# Side-chain swaps in an antibody Fv against an archaeal TIGR04076 family protein

The surface covered by this antibody Fv was a stretch of β-strands and adjoining loops on a TIGR04076 family protein from Archaea. It offered exposed hydrophobic side chains among threonines, lysines and acidic residues. All structures and outcomes described here were computed, and none was measured in an experiment.

Target sequence: MVSFRITVVKVFEPKDVIGKDFIRTNGEPIPKCPFLEETQKFLVDEMLTQPEGFCPHAWYGIFKEIWMLRNGNGYPDWTGENTLFATCPDGIRPVCFKIEKLDHK

Starting Fv: VH: QVQLVQSGAEVKKPGASVKVSCKGSGYTFTDHFIHWVRQAPGQRLEWIGEINPEFVKARYNQKFKGRVTLTVDISASTAYMELSSLRSEDTAVYYCAREDKERPAFDIWGQGTLVTVSS VL: DVVMTQSPLSLPVTPGEPASISCRSSQSFPSPVQLLYFNWYLQKPGQSPQLLIYGVSNRYSGVPDRFSGSGSGTDFTLKISRVEAEDVGVYYCMQSLNNKPTFGQGTKVEIK

Binder residues carry the prefix VH or VL and are numbered sequentially along each chain, not by an antibody scheme.

In the starting model, VH F33 lay against target T7, T39 and K41, while VH E50 and VH E99 formed salt bridges with that lysine. VH F55 covered target V9, F85 and K98, and CDR-L1 gathered around target L43. Each mutant was compared with the parent sequence, meaning the best design at that point.

## VL S31N

Predicted binding by the VL S31N mutant resembled that of the parent sequence. Neither serine nor asparagine made a lasting target contact from this CDR-L1 position, which probably explained the indifference. The swap was not kept.

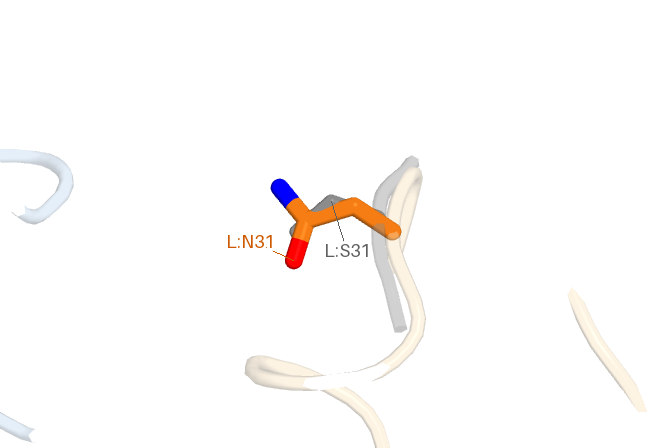
VL S31N is shown with the old side chain in gray and the new one in orange, with no target residue, otherwise blue, near enough to be drawn. Dashes in these pictures mark polar contacts in a single prediction; the discussion ignores those that don't recur across predictions.

## VH A58N + VL L36H

Against the target, VH A58N + VL L36H made for a better predicted binder, and both swaps were carried forward. In CDR-H2, VH N58 only grazed target T39, as the alanine had. In CDR-L1, VL H36 took over the leucine's place against target V2 and L43, showing that a flat, more polar ring could fit there. These similar contacts did not explain the gain or reveal which swap supplied it.

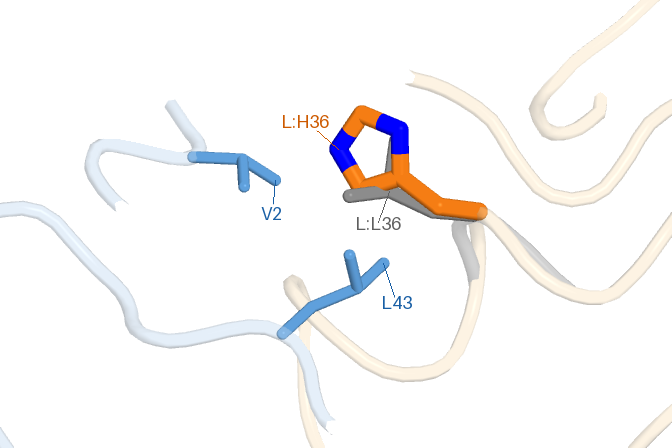
VL L36H is shown beside target V2 and L43.

## VH R103L

The VH R103L mutant was predicted to bind more tightly than the parent sequence and replaced it. The CDR-H3 arginine had sat near another positive charge, target K105, whereas leucine lightly brushed target L43. Relief of charge repulsion seemed a likelier cause than this marginal packing. Nearby, VH E102 gained a hydrogen bond to the backbone of target H104, and VH E99 stopped packing against target K41.

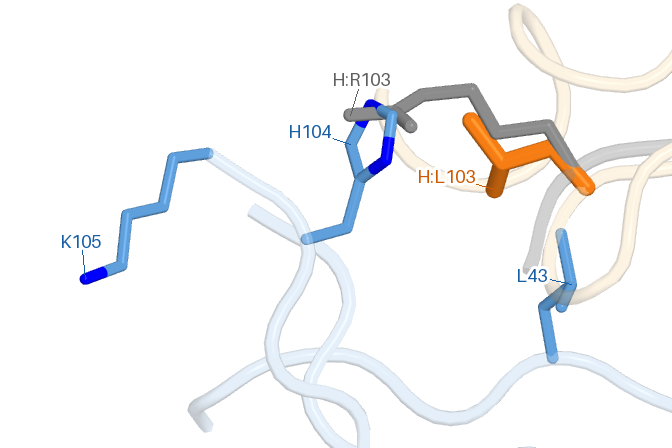
VH R103L is shown with target L43, H104 and K105.

## VH R59Y + VL Y37F

Modelled binding by VH R59Y + VL Y37F surpassed that of the parent sequence, and both swaps were retained. In CDR-H2, VH Y59 lay against target E37 and T39 as arginine had, but without the hydrogen bond to T39. In CDR-L1, VL F37 stayed on target L43 while giving up tyrosine's bond to its backbone.

VL N99 moved its hydrogen bond from the target K41 backbone to target T39, and VH E102 lost its bond to target H104. New packing appeared between VH E99 and target K41, and between VL V33 and target V2. A closer overall fit may have outweighed the lost bonds, though neither swap was tested alone.

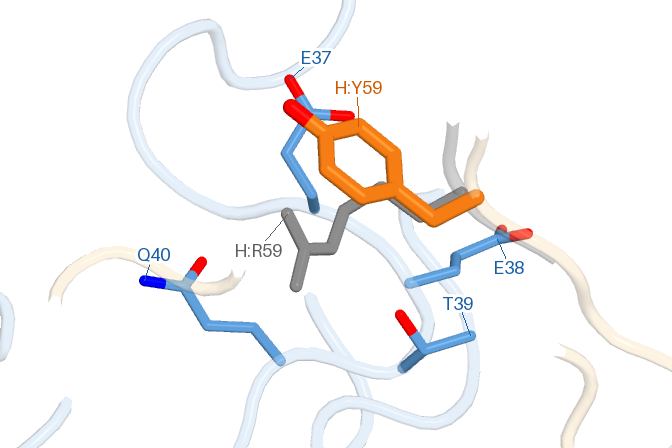
VH R59Y is shown with target E37, E38, T39 and Q40.

## VL H36L + VL F37Y

Restoring these starting residues made for a worse predicted binder, so the parent sequence stood. VL L36 touched target M1 as well as V2 and L43, and VL Y37 remained on target L43 without recovering its backbone bond. VL P30 lost contact with target E52. The result supported histidine and phenylalanine as a pair, perhaps through their effect on how CDR-L1 sat.

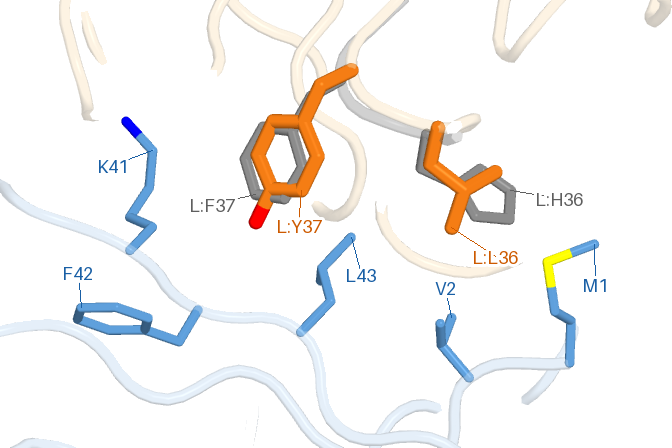
VL H36L + VL F37Y is shown with target M1, V2, K41, F42 and L43.

## VL V33F

The VL V33F mutant was expected to bind far less tightly than the parent sequence and was dropped. Valine had nestled among target V2, L43 and D45. Phenylalanine kept target D45 but reached toward P51, leaving the hydrophobic pair. The ring was probably too large for the space that valine filled.

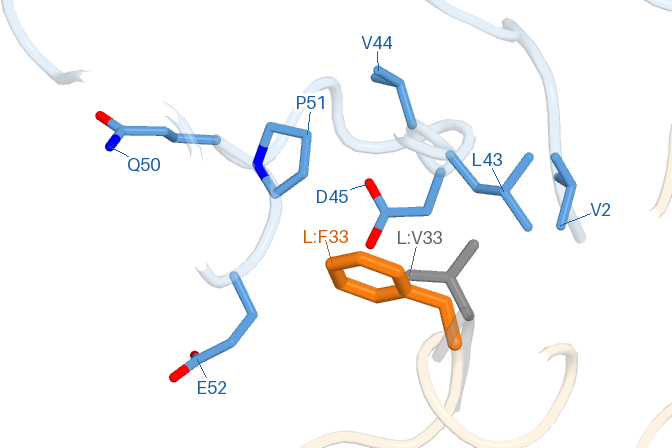
VL V33F is shown among target residues including V2, L43, D45 and P51.

## VH Y59R + VH L103R

Computed binding by this double reversion trailed that of the parent sequence, which was kept. VH R59 regained its hydrogen bond to target T39, while VL N99 switched from that threonine back to the target K41 backbone. VH R103 found no stable partner, where leucine had skimmed target V2 and L43. Added positive charge may have been unwelcome on this lysine-bearing face, but the two arginines' effects could not be separated.

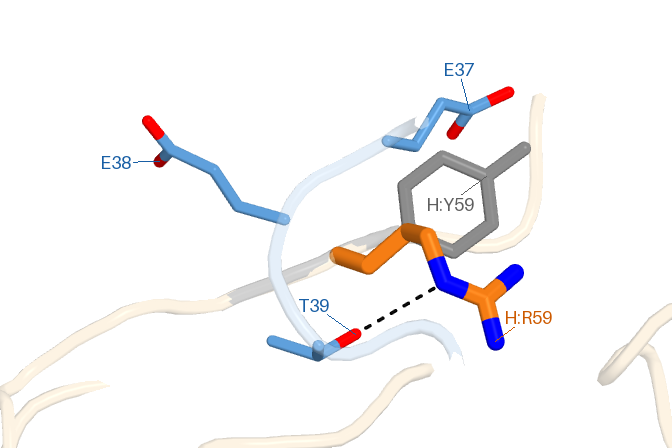
VH Y59R is shown with target E37, E38 and T39.

## VH K57Y + VH K101Q

These swaps made for a far worse binder in the prediction and were discarded. In CDR-H2, VH K57 had formed a salt bridge with target E38, despite lying near target K10. Tyrosine rested against target V9, K10 and E38 but could not pair charges, and VH Y59 slipped off target T39. In CDR-H3, VH Q101 preserved the backbone hydrogen bond to target R5. The lost salt bridge was the most visible suspect, although it was not isolated.

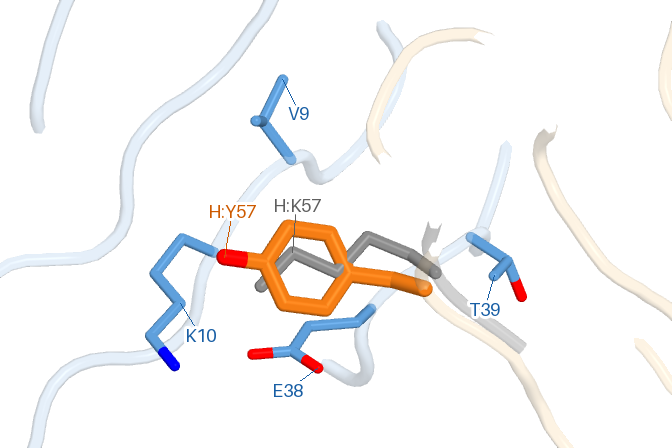
VH K57Y is shown with target V9, K10, E38 and T39.

## VH F33Y + VH E99R

This mutant was predicted to bind far less tightly than the parent sequence and was set aside. It could not be placed reliably on the target, so its contacts were unknown. Previously, VH F33 in CDR-H1 had covered target T7, T39 and K41, and VH E99 in CDR-H3 had paired with that lysine. Arginine plausibly turned attraction into repulsion, while the effect of tyrosine's added hydroxyl remained unresolved.

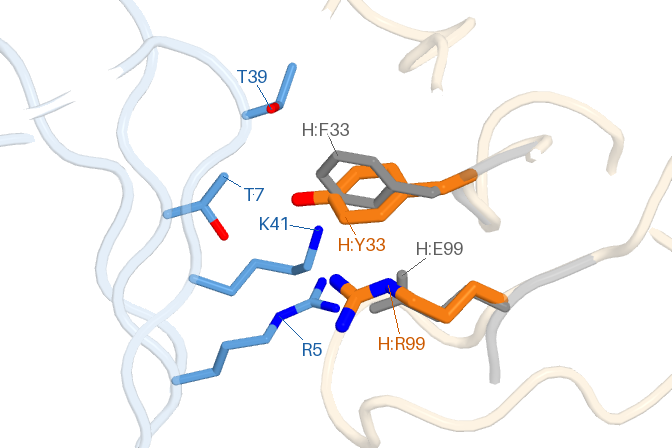
VH F33Y + VH E99R is laid onto the earlier design's pose, with target R5, T7, T39 and K41.

## VH F55L + VH D100E

Predicted binding by VH F55L + VH D100E fell below that of the parent sequence, and neither swap was kept. At VH 55 in CDR-H2, leucine held target V9 but lost F85 and K98, suggesting that the broad aromatic ring was needed to span the patch. In CDR-H3, VH D100 had only grazed target R5, and the longer glutamate made no consistent contact.

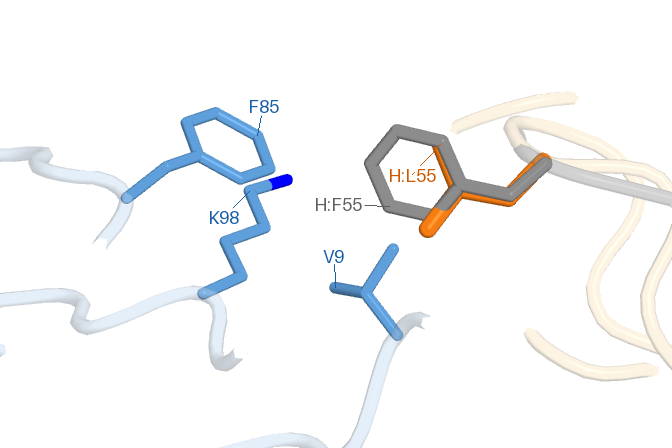
VH F55L is shown with target V9, F85 and K98.

## VH E99W

Against the target, VH E99W made for a far worse predicted binder and was rejected. Glutamate had both packed against target K41 and balanced its charge. With tryptophan, no trustworthy binding arrangement emerged. This single swap showed that the position mattered, though the cause could have been lost charge, added bulk or both.

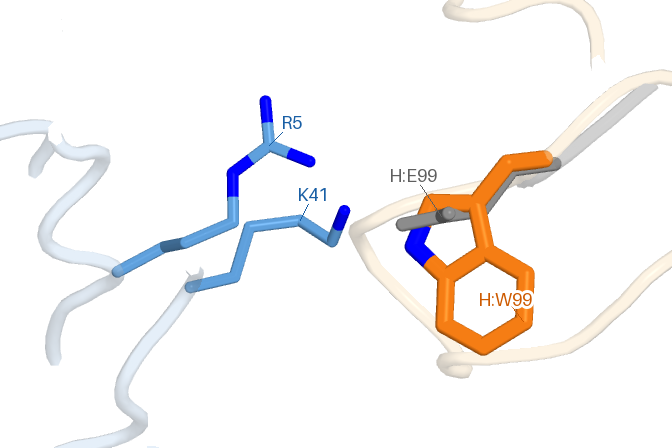
VH E99W is laid onto the earlier design's pose, with target R5 and K41.

## VH D100S + VH K101H

This CDR-H3 mutant was modelled as binding less tightly than the parent sequence and went no further. VH S100 stayed at the fringe of target R5, as aspartate had, and VH H101 kept the backbone bond to that arginine. Their neighbour VH E102, however, lost its hydrogen bond to the backbone of target D103. The original side chains may have helped to position the loop.

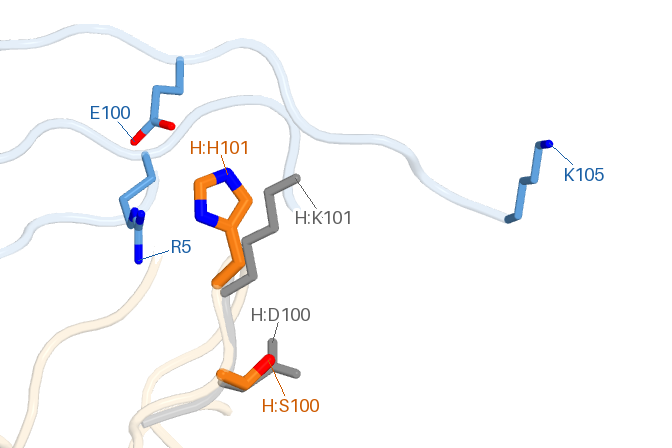
VH D100S + VH K101H is shown with target R5, E100 and K105.

## VH F33Q + VL N99L

Computed binding by VH F33Q + VL N99L lagged behind that of the parent sequence, which remained in place. VH Q33 left target T7 and scarcely reached T39 and K41. In CDR-L3, VL L99 kept target Q40 and added E37, but could not make asparagine's hydrogen bond to target T39.

That threonine also lost its bond from VH E50 and its packing with VH Y59. A new backbone bond from VH E102 to target R5 apparently did not make up for this loosening.

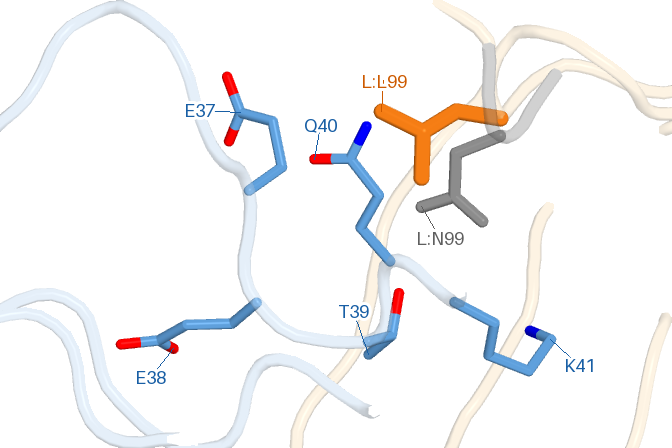
VL N99L is shown with target E37, E38, T39, Q40 and K41.

## VH Y59R + VH D100N

Together these swaps made for a far worse modelled binder and were not adopted. VH R59 hydrogen-bonded to target T39 but lacked tyrosine's packing against target E37 and T39. VH N100 lost aspartate's faint contact with target R5.

VH K101 traded its backbone bond to target R5 for packing there and a salt bridge with target E100, and VH E102 settled against target D103. Meanwhile, VL H36 left target L43 and VL N99 lost its bond to target T39. The new contacts seemed to reflect a shifted, poorer fit.

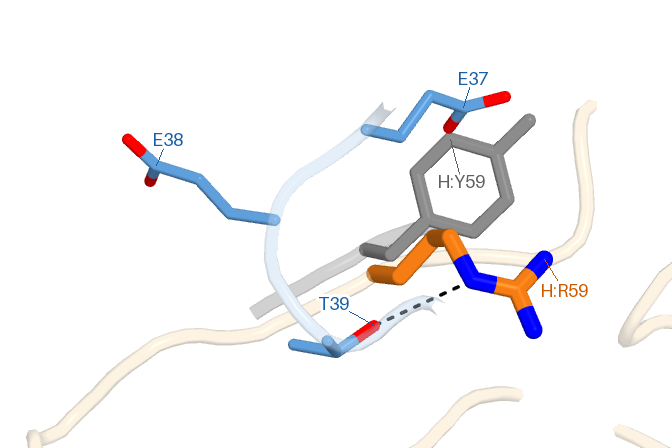
VH Y59R is shown beside target E37, E38 and T39.

## VH K101F + VL P30D

This mutant was expected to bind far less tightly than the parent sequence and was abandoned. VH K101 had made a backbone bond to target R5, and VL P30 in CDR-L1 had rested against target E52. The mutant's placement was too uncertain to assign new contacts. Aspartate might have repelled that glutamate or loosened a loop stiffened by proline, and phenylalanine might have disturbed CDR-H3.

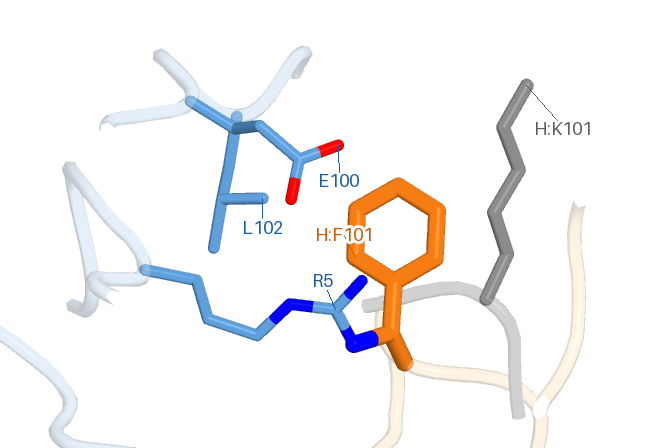
VH K101F is shown with target R5, E100 and L102.

## VH F55I + VH P104T

Predicted binding by VH F55I + VH P104T fell far short of that of the parent sequence, so neither was retained. Like leucine before it, VH I55 reached target V9 but not F85 or K98. In CDR-H3, VH T104 only brushed target L43, where proline had packed, and VL H36 also lost that leucine. VH K101 exchanged its backbone bond to target R5 for a salt bridge with target E100, and VL N99 gained a bond to target K41. These polar gains apparently could not offset poorer cover of both hydrophobic patches.

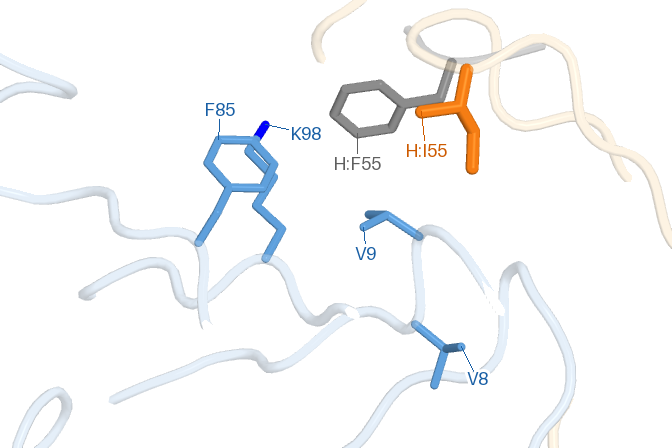
VH F55I is shown with target V8, V9, F85 and K98.

## VH F33W + VH E102H

Against the target, this pair made for a worse predicted binder and was left out. VH W33 kept target T39 and K41 but lost T7. VH E50 came away from target T39 and VH K57 stopped packing against target E38, possibly because the larger ring crowded CDR-H2. In CDR-H3, VH H102 stayed on target L102, with a backbone bond to target R5 replacing glutamate's bond to target D103. New contacts from VH L103 to target V2 and from VL N99 to target K41 did not rescue the mutant.

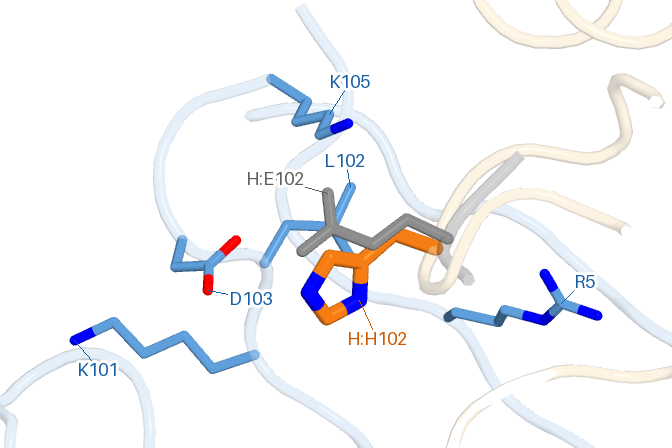
VH E102H is shown with target R5, K101, L102, D103 and K105.

## VL F37Y + VL N99D

This mutant was computed to bind far less tightly than the parent sequence and was not kept. VL Y37 still lay on target L43, and VL D99 on target Q40, but asparagine's hydrogen bond to target T39 was gone. So was the packing of VH E99 against target K41 and of VL V33 against target V2. Aspartate lacks asparagine's donor group and may have been unwelcome near target E37 and E38, although the tyrosine could also have contributed.

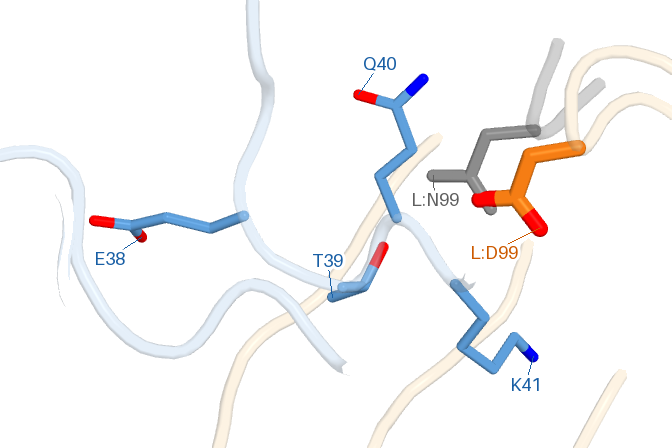
VL N99D is shown with target E38, T39, Q40 and K41.

## VH A58N + VH R59Y + VH R103L + VL L36H + VL Y37F

The best design carried these five swaps. Its predicted binding was far better than that of the starting Fv, and its interface was modelled with confidence.

Final Fv: VH: QVQLVQSGAEVKKPGASVKVSCKGSGYTFTDHFIHWVRQAPGQRLEWIGEINPEFVKNYYNQKFKGRVTLTVDISASTAYMELSSLRSEDTAVYYCAREDKELPAFDIWGQGTLVTVSS VL: DVVMTQSPLSLPVTPGEPASISCRSSQSFPSPVQLHFFNWYLQKPGQSPQLLIYGVSNRYSGVPDRFSGSGSGTDFTLKISRVEAEDVGVYYCMQSLNNKPTFGQGTKVEIK

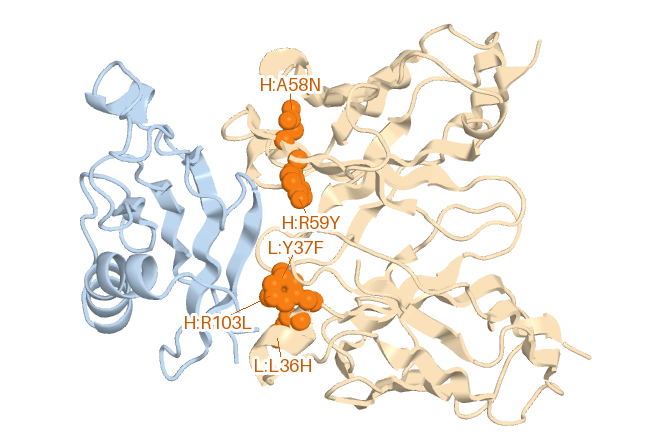
The whole final complex is shown with the target in pale blue, the binder in pale orange and the side chains that differ from the start as orange spheres.

## What the predictions favored

The modelled interface centred on target T39 and K41. There the predictions favored phenylalanine at VH 33, glutamate at VH 99 and a neutral hydrogen-bonding amide at VL 99. They also favored keeping lysine at VH 57 opposite target E38. The salt bridges from VH E50 to target K41 and from VH E54 to target K98 remained in the best design, but neither glutamate was swapped.

On the hydrophobic patches, the preferred arrangement had an aromatic ring at VH 55 across target V9, F85 and K98. Around target L43 it had compact VL V33 and VH P104, together with the rings of VL H36 and VL F37. Leucine was favored over arginine at VH 103, near target K105, and tyrosine at VH 59 featured in the better combinations.

The predictions argued against bulk at VL 33, a large or positive residue at VH 99, aliphatic replacements at VH 55, and swaps across VH 100 to 102 that disturbed the backbone bonds to target R5 and D103. Of these preferences, only those at VH 99, VH 103 and VL 33 rested on single swaps. The rest were inferred from pairs.